What favors a nanobody against an MPN domain-containing protein

The target is an MPN domain-containing protein from Desulfosarcina ovata subsp. ovata.

Target sequence: MKKKDANDPVKKHVTYAYRISMIRDKAIQYEGTISNAVLGADLVYKTISSCGQDDREQLIIVMLNARNKVVGTNVISVGSITCSPTFLREVFKPAIAASASAVIIGHNHPSGTLDPSADDMLITKKIIAVAKLLDITVHDHVIVDMTSTNYYSFSDRGVMNNLKNEARRFLDQL

Starting nanobody, numbered straight along the chain: EVQLVESGGGLVQAGGSLRLSCVASGIDIELNGMAWYRQPPGNERDWVATIFEQNISLADSVKGRFTVSRDNAKNTLYLQMNSLEPEDTATYYCWDRNNRIWGQGTLVTVSS

A model of the two together, with the target as the first chain:
């Protein structure tokens, strides 16, 4: 029976040095500078369209630089978005990697309805709060109908300002 | 003028097959994302399938039974439906995801 010798060399451990990069997946053609909710909703729709699973919620992010130019888009999740314990990390991973100064959040409802749910309101407030800590501006949250040109803009409806105020009050308690 | 015209619907027994066609004019379907939706009687439209470039996505309820293809020379989108069930009874629509245009639909009735 072989027993451990007190003079045996300590075993070495291995780890790896990583680089962080973004990889282009698909080209998305869209109208010019995103200067209003109509143009923002169009890019949200086109991003979700690239995913193509319209029987489930498809959550995406549009990432913008300090001059409000689109840096890219990313499909964050396909399926239920409200139950993941790592959800907020997944929302901000692409924005951080792209060094975004601002974002637009977008999703569809499988039913095609546009009114935000209570969960949509809550998660948007959390996203705004985290974005403020990261010095990222959330310009809008847009809900699109994959079967029409209709959309719901939190910004157009005054909802974004309300949620930003709620998030600020939450953060002031820190 | 952009038009999408579906055809190939009809009455079929459970377990049977149908192939639906969507003939496009005024667009080039090779360049567009295209989708199939269906509307069961008295219900809302449900997504069935999407084709965009080489990517095909299918609803869980039809995976393994339905396939999507297109013939770019005929500017036609196809939906091959096998192992049909009564729950597949619906009006089937093709949808141009880029121009956001519907066809008029074709009725599929699956009898038990």
């Amino acid at each position: 029976m072989k027993k451990k010798d007190a003079n045996d060399p300590v075993k070495k451990h291995v780890t790896y040095a990583y680089r962080i990069s973004m990889i282009r997946d698909k080209a998305i053609q869209y109208e010019g500078t995103i200067s209003n909710a109509v143009l923002g909703a169009d890019l949200v729709y086109k991003t979700i369209s690239s995913c193509g699973q319209d029987d489930r919620e498809q959550l995406i992010i549009v990432m913008l630089n300090a001059r409000n130019k689109v840096v890219g888009t990313n499909v964050i999740s396909v399926g239920s978005i409200t139950c993941s314990p790592t959800f907020l990390r997944e929302v901000f991973k692409p924005a951080i990697a792209a060094s975004a100064s601002a974002v637009i959040i977008g999703h569809n409802h499988p039913s095609g309805t546009l009114d935000p749910s209570a969960d949509d309101m809550l998660i948007t407030k959390k996203i705004i709060a985290v974005a403020k800590l990261l010095d990222i501006t959330v310009h809008d949250h847009v809900i699109v109908d994959m079967t029409s040109t209709n959309y719901y803009s939190f910004s157009d409806r005054g909802v974004m300002n309300n949620l930003k105020n709620e998030a600020r009050r939450f953060l002031d308690q820190l | 003028e952009v038009q999408l015209v579906e055809s190939g619907g009809g009455l079929v027994q459970a377990g049977g097959s149908l192939r639906l066609s969507c003939v496009a004019s005024g667009i080039d379907i090779e360049l567009n994302g295209m989708a199939w939706y269906r509307q069961p009687p008295g219900n809302e439209r449900d997504w069935v399938a999407t084709i965009f470039e080489q990517n095909i996505s299918l609803a869980d309820s039809v995976k393994g039974r339905f396939t999507v293809s297109r013939d770019n020379a005929k500017n036609t989108l196809y939906l091959q439906m096998n192992s049909l069930e009564p729950e597949d009874t619906a009006t089937y629509y093709c949808w141009d995801r880029n121009n956001r245009i519907w066809g008029q639909g074709t009725l599929v009735t699956v009898s038990s």

Every structure and every verdict on binding below comes from computer prediction; none has been measured in a laboratory.

What happens when the starting design, our first template, takes S57N in CDR2 and W95Y in CDR3? The pair is predicted to be beneficial, so this variant becomes the template. The binder's Ser57 only grazes the target's loop at Cys51, Gly52 and Gln53, while Asn57 packs against Gln53. Tyr95 keeps what Trp95 had: a side-chain hydrogen bond to the backbone of the target's Met146, and packing on Thr147. Two unchanged binder residues also gain hydrogen bonds, Arg97 to Ser49 and Arg100 to the backbone of Ser148. The mutations came together, so neither can claim the credit.

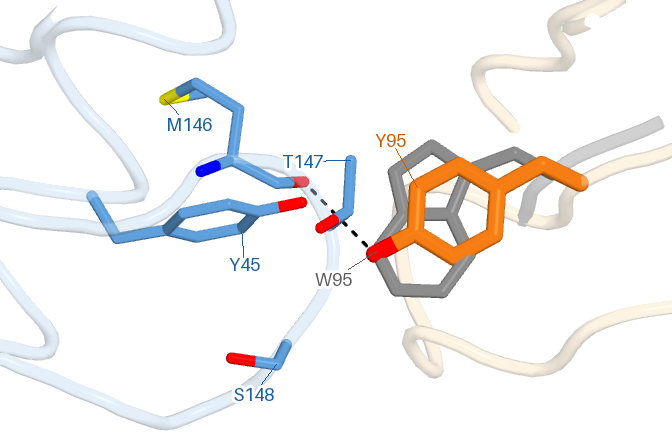
W95Y, with the old side chain in gray, the new one in orange and the target's Tyr45, Met146, Thr147 and Ser148 in blue. Each close-up shows one of several predicted models, with close polar atoms joined by dashes; some don't hold up in repeat predictions, and the text doesn't count them.

Can CDR1 take two lysines, L31K and G33K? This variant is predicted to be strongly deleterious, and the template stays as it was. Neither Leu31 nor Gly33 has a steady contact with the target, and the model finds no reliable placement for the new lysines. One plausible reason is charge: the binder's Arg97 already holds the target's Asp54, so more positive charge nearby may be unwelcome.

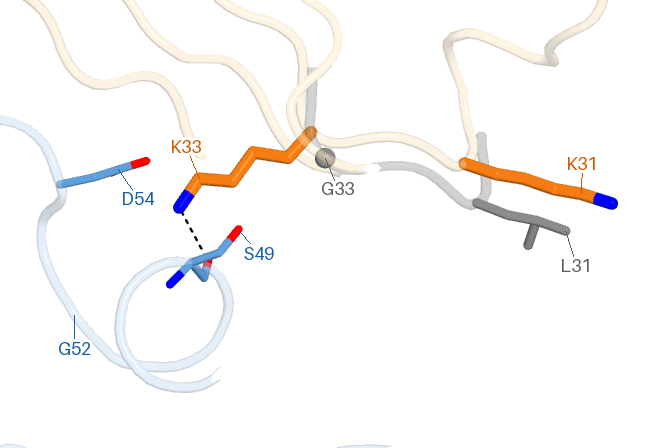
G33K and L31K, drawn with the target's Ser49, Gly52 and Asp54.

What if CDR1 takes G33R while CDR3 takes Y95W and N98D? The calculation disfavors this variant, though less severely than the double lysine. Gly33 and Asn98 make no steady contact in the template, whereas Tyr95 bonds to the backbone of Met146 and packs on Thr147. The new complex is too uncertain for its contacts to be read. Arg33 again adds positive charge while Arg97 is present, which may contribute, but three mutations moved at once and the blame cannot be divided.

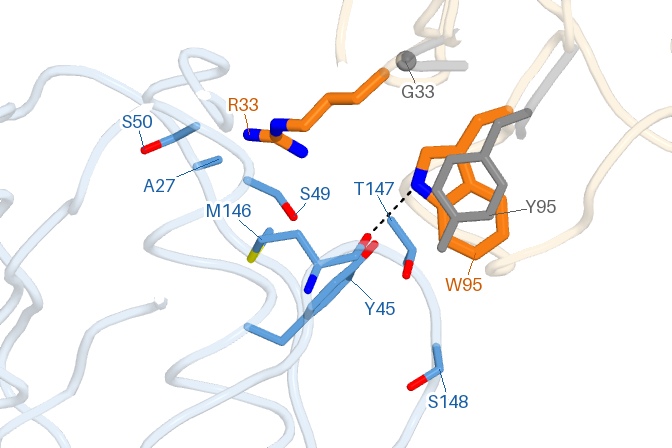
Y95W and G33R, drawn with target residues including Tyr45, Ser49, Met146, Thr147 and Ser148.

Does CDR3 need its arginine at position 97, or will R97F do? On its own, this mutation is predicted to be strongly deleterious. In the template, the side chain of Arg97 forms a salt bridge with the target's Asp54 and hydrogen bonds at Ser49, while its backbone bonds to Tyr45. Phenylalanine carries no charge, so it cannot replace the salt bridge, and that loss probably matters. Nothing else in the template is altered to make up for it.

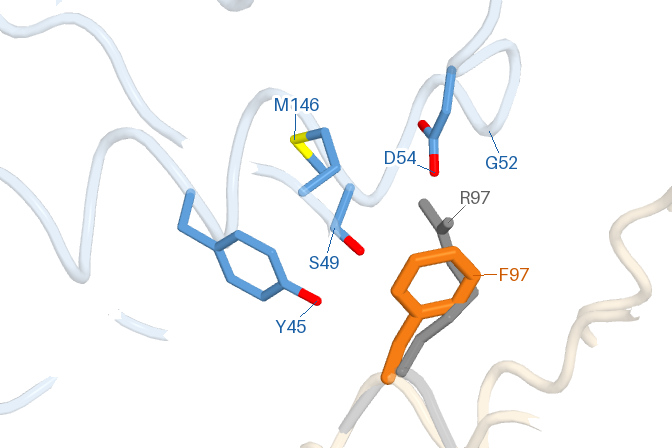
R97F laid onto the earlier design's pose, with the target's Tyr45, Ser49, Gly52, Asp54 and Met146.

What if R97F returns in company, with G33K in CDR1 and Y95W in CDR3? This variant is predicted to be strongly beneficial, and it becomes the template. The binder shifts on the target, and Lys33 now forms the salt bridge with Asp54 and a hydrogen bond to the backbone of Ser49. Phe97 keeps the backbone bond to Tyr45 and packs on Met146; Trp95 keeps its bond to the backbone of Met146 and packs on Thr147 and Ser148. Thr50 and Asn57 gain hydrogen bonds to Asp54, while Tyr37 loses its own to that residue and Arg100 loses one to the backbone of Ser148. A likely reading is that the positive charge facing Asp54 has moved from position 97 to position 33, freeing 97 for a greasy side chain. R97F fails alone, so its partners matter, though their shares are unknown.

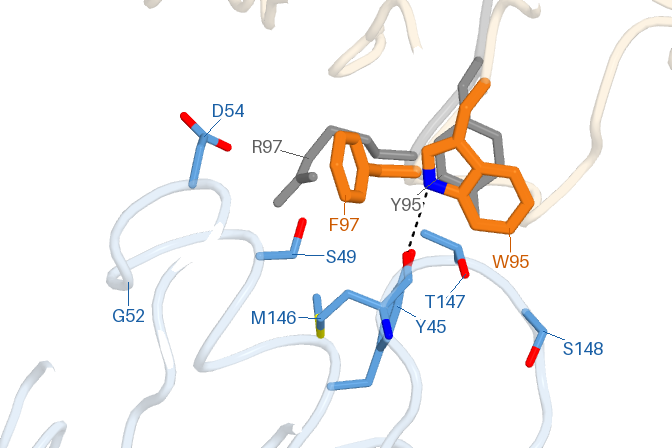
R97F and Y95W, drawn with target residues including Tyr45, Asp54, Met146, Thr147 and Ser148.

Will T50Y in CDR2 and R100H in CDR3 suit the new template? The calculation strongly disfavors them. Thr50 bonds to and packs on the target's Asp54, and Arg100 forms a salt bridge with Asp42 while packing on Tyr45 and Thr149. With both replaced, the model no longer settles on a dependable complex. Histidine is smaller than arginine and often uncharged, so it may hold Asp42 poorly, but T50Y could share the blame.

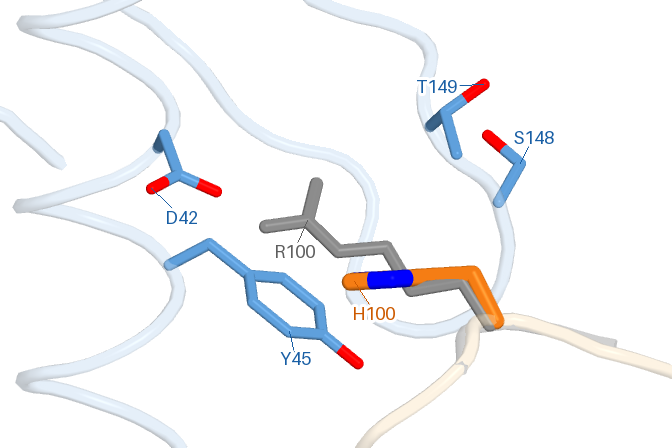
R100H laid onto the earlier design's pose, with the target's Asp42, Tyr45, Ser148 and Thr149.

How about T50H with R100T? This pairing, too, is predicted to be strongly deleterious, and the template is kept. It disturbs the same two places: the contact of Thr50 with Asp54, and the grip of Arg100 on Asp42, Tyr45 and Thr149. Threonine is short and uncharged, so the salt bridge with Asp42 cannot form, which is a probable part of the trouble. What T50H does by itself remains open.

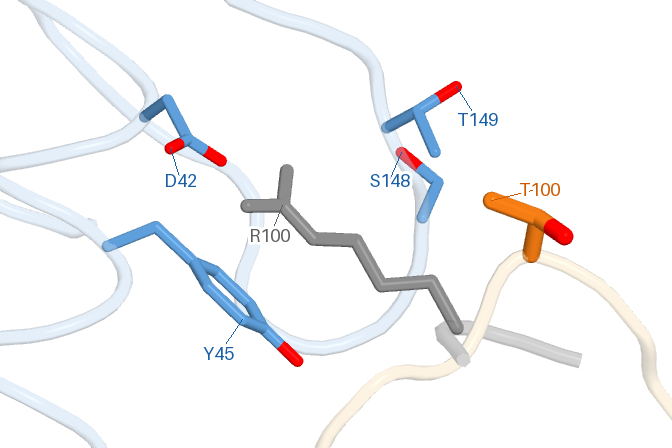
R100T laid onto the earlier design's pose, with the target's Asp42, Tyr45, Ser148 and Thr149.

Can K33R, L58Y and F97Y, three fairly gentle swaps, be made together? They are predicted to be deleterious, though not drastically so. Arg33 keeps the salt bridge with Asp54 and packs on Ser49, but the hydrogen bond from Lys33 to the backbone of Ser49 is gone. Tyr97 repeats the contacts of Phe97, and position 58 has no steady contact before or after. Asn57, itself unchanged, loses its hydrogen bond to Asp54. The two lost hydrogen bonds may explain the result, but no single mutation can be singled out.

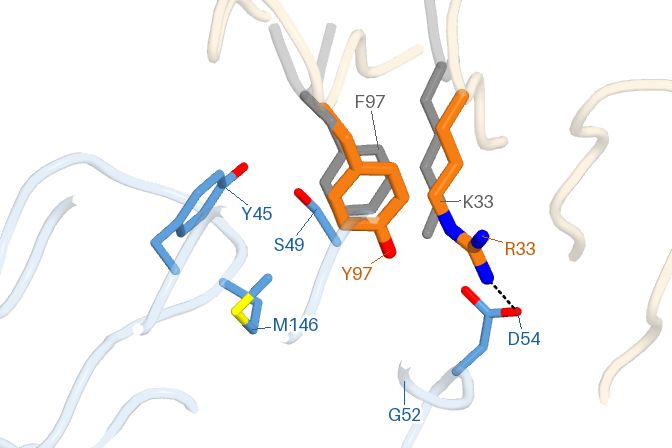
F97Y and K33R, drawn with the target's Tyr45, Ser49, Gly52, Asp54 and Met146.

What do T50H and W95N do as a pair? The variant is strongly disfavored by the calculation. Trp95 bonds to the backbone of Met146 and packs on Thr147 and Ser148, while Thr50 works at Asp54. Asparagine is polar and much smaller than tryptophan, so it offers little surface for packing, a reasonable suspect here. T50H is present as well, and the uncertain model does not tell the two apart.

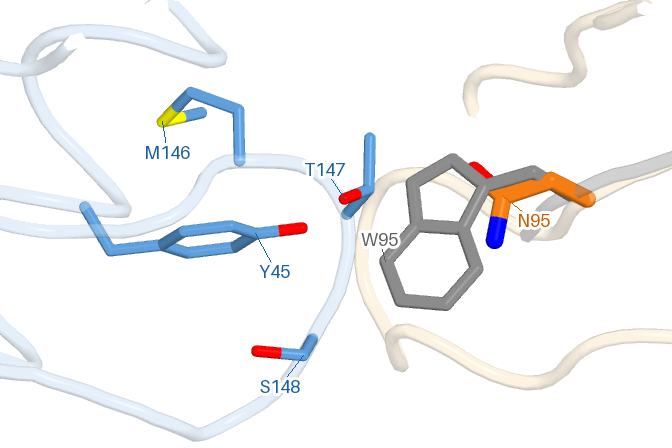
W95N laid onto the earlier design's pose, with the target's Tyr45, Met146, Thr147 and Ser148.

Do I29V in CDR1 and F97H in CDR3 fit? Together they are predicted to be strongly deleterious, so the template does not change. Ile29 has no steady contact with the target, and valine differs from it only modestly. Phe97 packs on Met146 and makes a backbone bond to Tyr45. Histidine is more polar than phenylalanine and so probably a poorer neighbor for Met146, which makes F97H the likelier culprit, though this is not isolated.

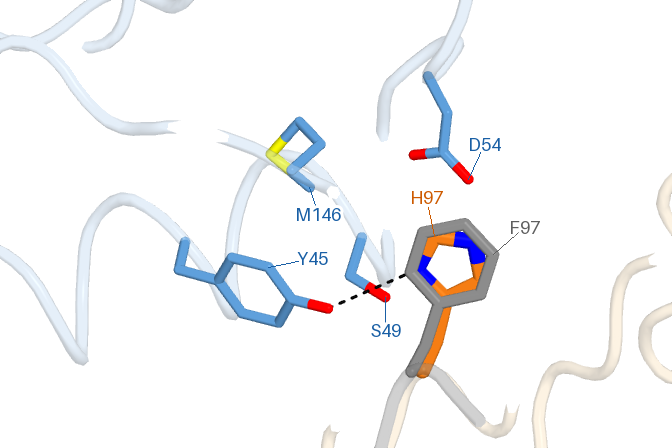
F97H, drawn with the target's Tyr45, Ser49, Asp54 and Met146.

What does R100S do with nothing else altered? It is predicted to be strongly deleterious, and here the result belongs to one mutation. Arg100 reaches the target's helix, where it forms a salt bridge with Asp42 and packs on Tyr45, and it also touches Thr149 in a nearby loop. Serine is small and has no charge to offer Asp42. The predicted complex loses its definition, which suggests that Arg100 is one of its anchors.

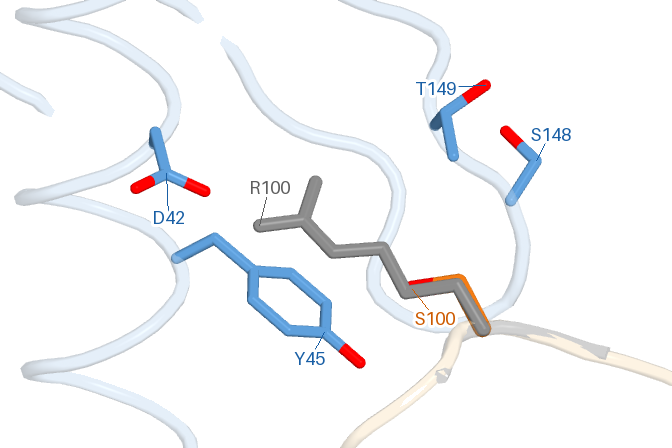
R100S laid onto the earlier design's pose, with the target's Asp42, Tyr45, Ser148 and Thr149.

Can Lys33 become arginine if CDR2 also takes E53L? K33R with E53L is predicted to be strongly deleterious. Lys33 contributes the salt bridge with Asp54 and the bond to the backbone of Ser49; Glu53 has no steady contact. Arginine keeps the positive charge, so charge at position 33 does not account for the drop. Contacts in the variant cannot be read with confidence, and the cause stays unresolved.

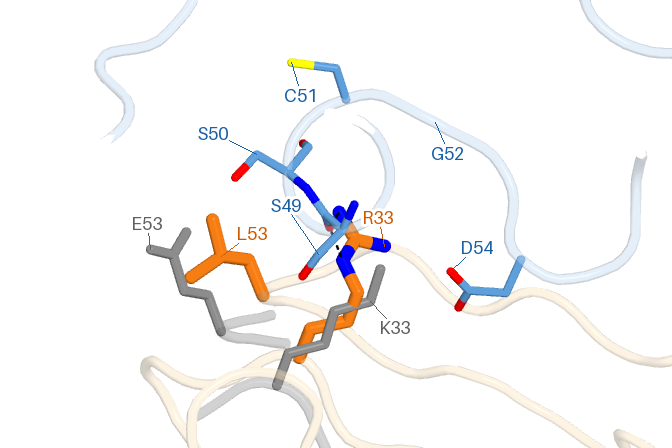
K33R and E53L, drawn with the target's Ser49, Ser50, Cys51, Gly52 and Asp54.

What if R100S is joined by N57G in CDR2? The calculation strongly disfavors this variant as well. Asn57 gives a hydrogen bond to Asp54, which glycine, having no side chain to speak of, cannot replace. Yet R100S is strongly deleterious alone, and the lost charge opposite Asp42 may be enough to account for the outcome. The added effect of N57G cannot be judged.

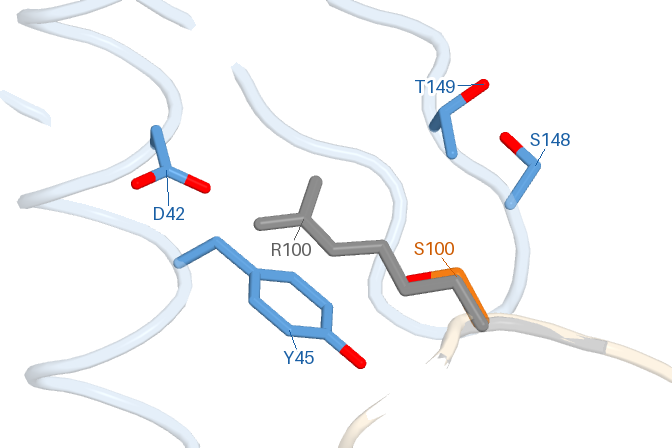
R100S laid onto the earlier design's pose, with the target's Asp42, Tyr45, Ser148 and Thr149.

Would K33R, F97R and R100P work as a set? They are predicted to be strongly deleterious, and the template holds. The set touches three contact positions: Lys33 at Ser49 and Asp54, Phe97 at Tyr45 and Met146, and Arg100 at Asp42, Tyr45 and Thr149. Proline is uncharged, so the salt bridge with Asp42 is necessarily lost, a likely contributor. The other two mutations may add to the harm, but the trial does not show how much.

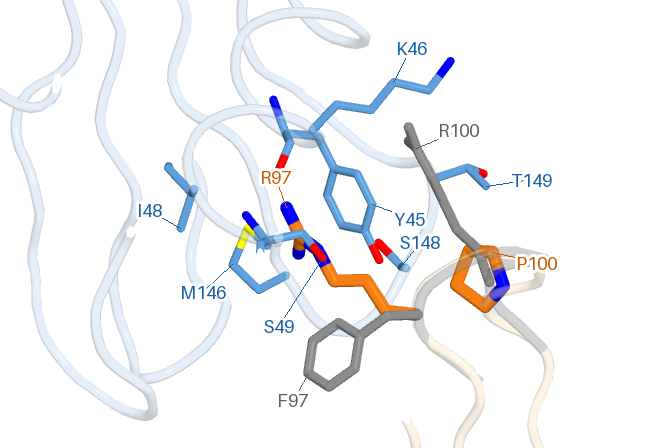
F97R and R100P laid onto the earlier design's pose, with target residues including Tyr45, Ser49, Met146 and Thr149.

If charge matters at position 100, will lysine serve there, in R100K with N57A and W95Y? The variant is predicted to be strongly deleterious. Lysine keeps the positive charge but is a different shape from arginine, so charge alone may not be enough at Asp42. That remains tentative, because N57A also removes a side chain that bonds to Asp54, and W95Y alters the residue packed on Thr147 and Ser148.

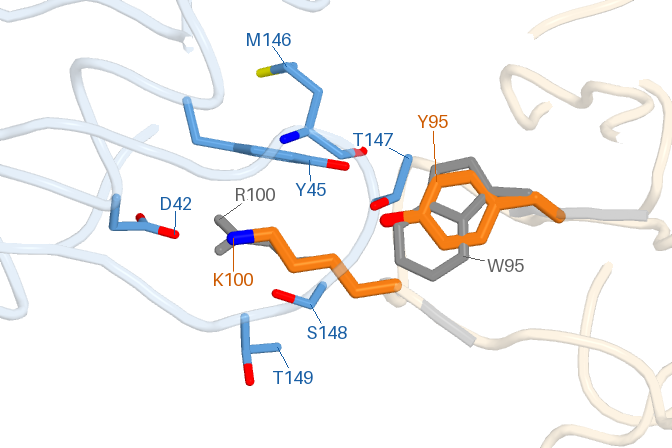
R100K and W95Y laid onto the earlier design's pose, with target residues including Asp42, Tyr45, Met146 and Thr149.

And a greasy side chain there, R100L, alongside W95Y? This is predicted to be strongly deleterious too. Leucine has bulk but no charge, so it cannot pair with Asp42, which probably weighs against it. Tyr95 was acceptable in an earlier template, but whether it suits this shifted pose is not tested separately.

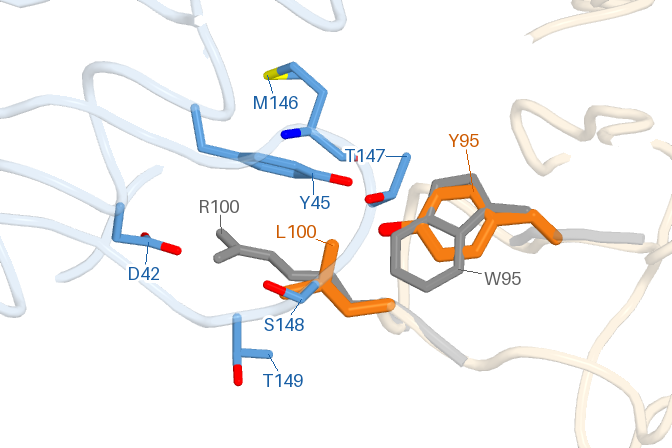
R100L and W95Y laid onto the earlier design's pose, with target residues including Asp42, Tyr45, Met146 and Thr147.

What does I56T do, alone, in CDR2? It is predicted to be beneficial, and the variant becomes the template. Neither Ile56 nor Thr56 has a steady contact with the target, so the contacts do not explain the gain. Threonine is more polar than isoleucine, which may suit a position away from the interface, but that is only a guess.

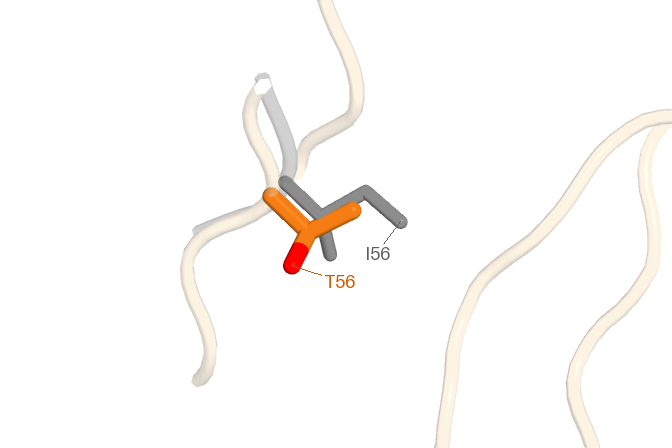
I56T, with no target residue close enough to be drawn.

Can M34L in CDR1 and F97Y in CDR3 be added? The calculation disfavors the pair, by a plain rather than a large margin. Position 34 has no steady contact before or after, and Tyr97 keeps both the backbone bond to Tyr45 and the packing on Met146. The listed contacts therefore give no reason for the decline, and the template stands.

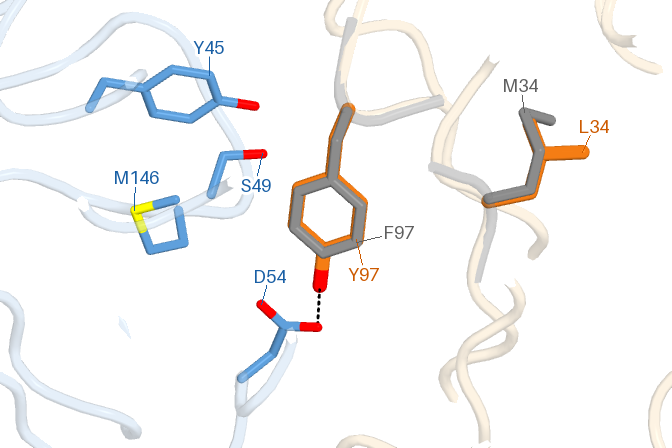
F97Y and M34L, drawn with the target's Tyr45, Ser49, Asp54 and Met146.

The best design overall is thus the one carrying I56T. It differs from the starting nanobody by G33K, I56T, S57N and R97F, with tryptophan back at position 95. It is predicted to be strongly beneficial relative to the start, with moderate confidence in its modelled interface.

Final sequence: EVQLVESGGGLVQAGGSLRLSCVASGIDIELNKMAWYRQPPGNERDWVATIFEQNTNLADSVKGRFTVSRDNAKNTLYLQMNSLEPEDTATYYCWDFNNRIWGQGTLVTVSS

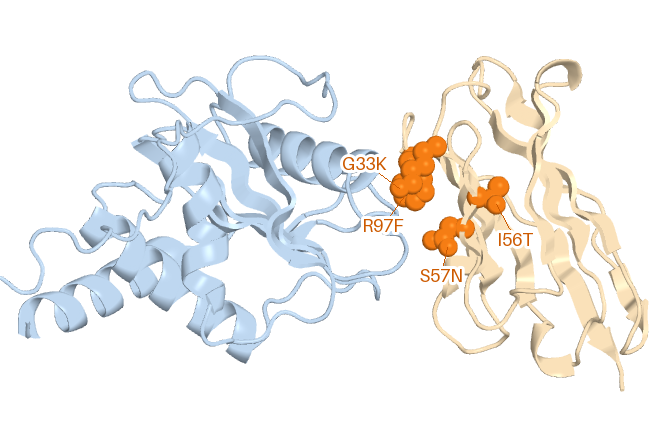
The whole final complex, with the target in pale blue, the binder in pale orange and the side chains that differ from the start as orange spheres.

What, then, does this target want from a binder? The predictions favor positive charge facing its two acidic spots. At position 100, arginine opposite Asp42 is the firmest lesson: serine fails alone, and histidine, threonine, proline, lysine and leucine all fail in company. At position 33, lysine serves Asp54 and Ser49 once position 97 is no longer arginine; arginine at 33 appears only in disfavored variants, always with other mutations.

Position 97 favors phenylalanine beside Met146, provided that Lys33 is there. Tyrosine, histidine and arginine do worse in this setting, though never tested alone. Position 95 favors a large aromatic side chain next to Met146 and Thr147. Tryptophan is in the best design, but its edge over tyrosine is not isolated.

In CDR2, small polar side chains that bond to Asp54 look worth keeping: threonine at 50 and asparagine at 57. The evidence is softer, since their replacements were always tried with other changes. Threonine at 56 is favored for reasons the contacts do not reveal.

The predictions advise against giving up Arg100, against removing the charge that faces Asp54 without supplying another, and against adding positive charge at 33 while Arg97 remains.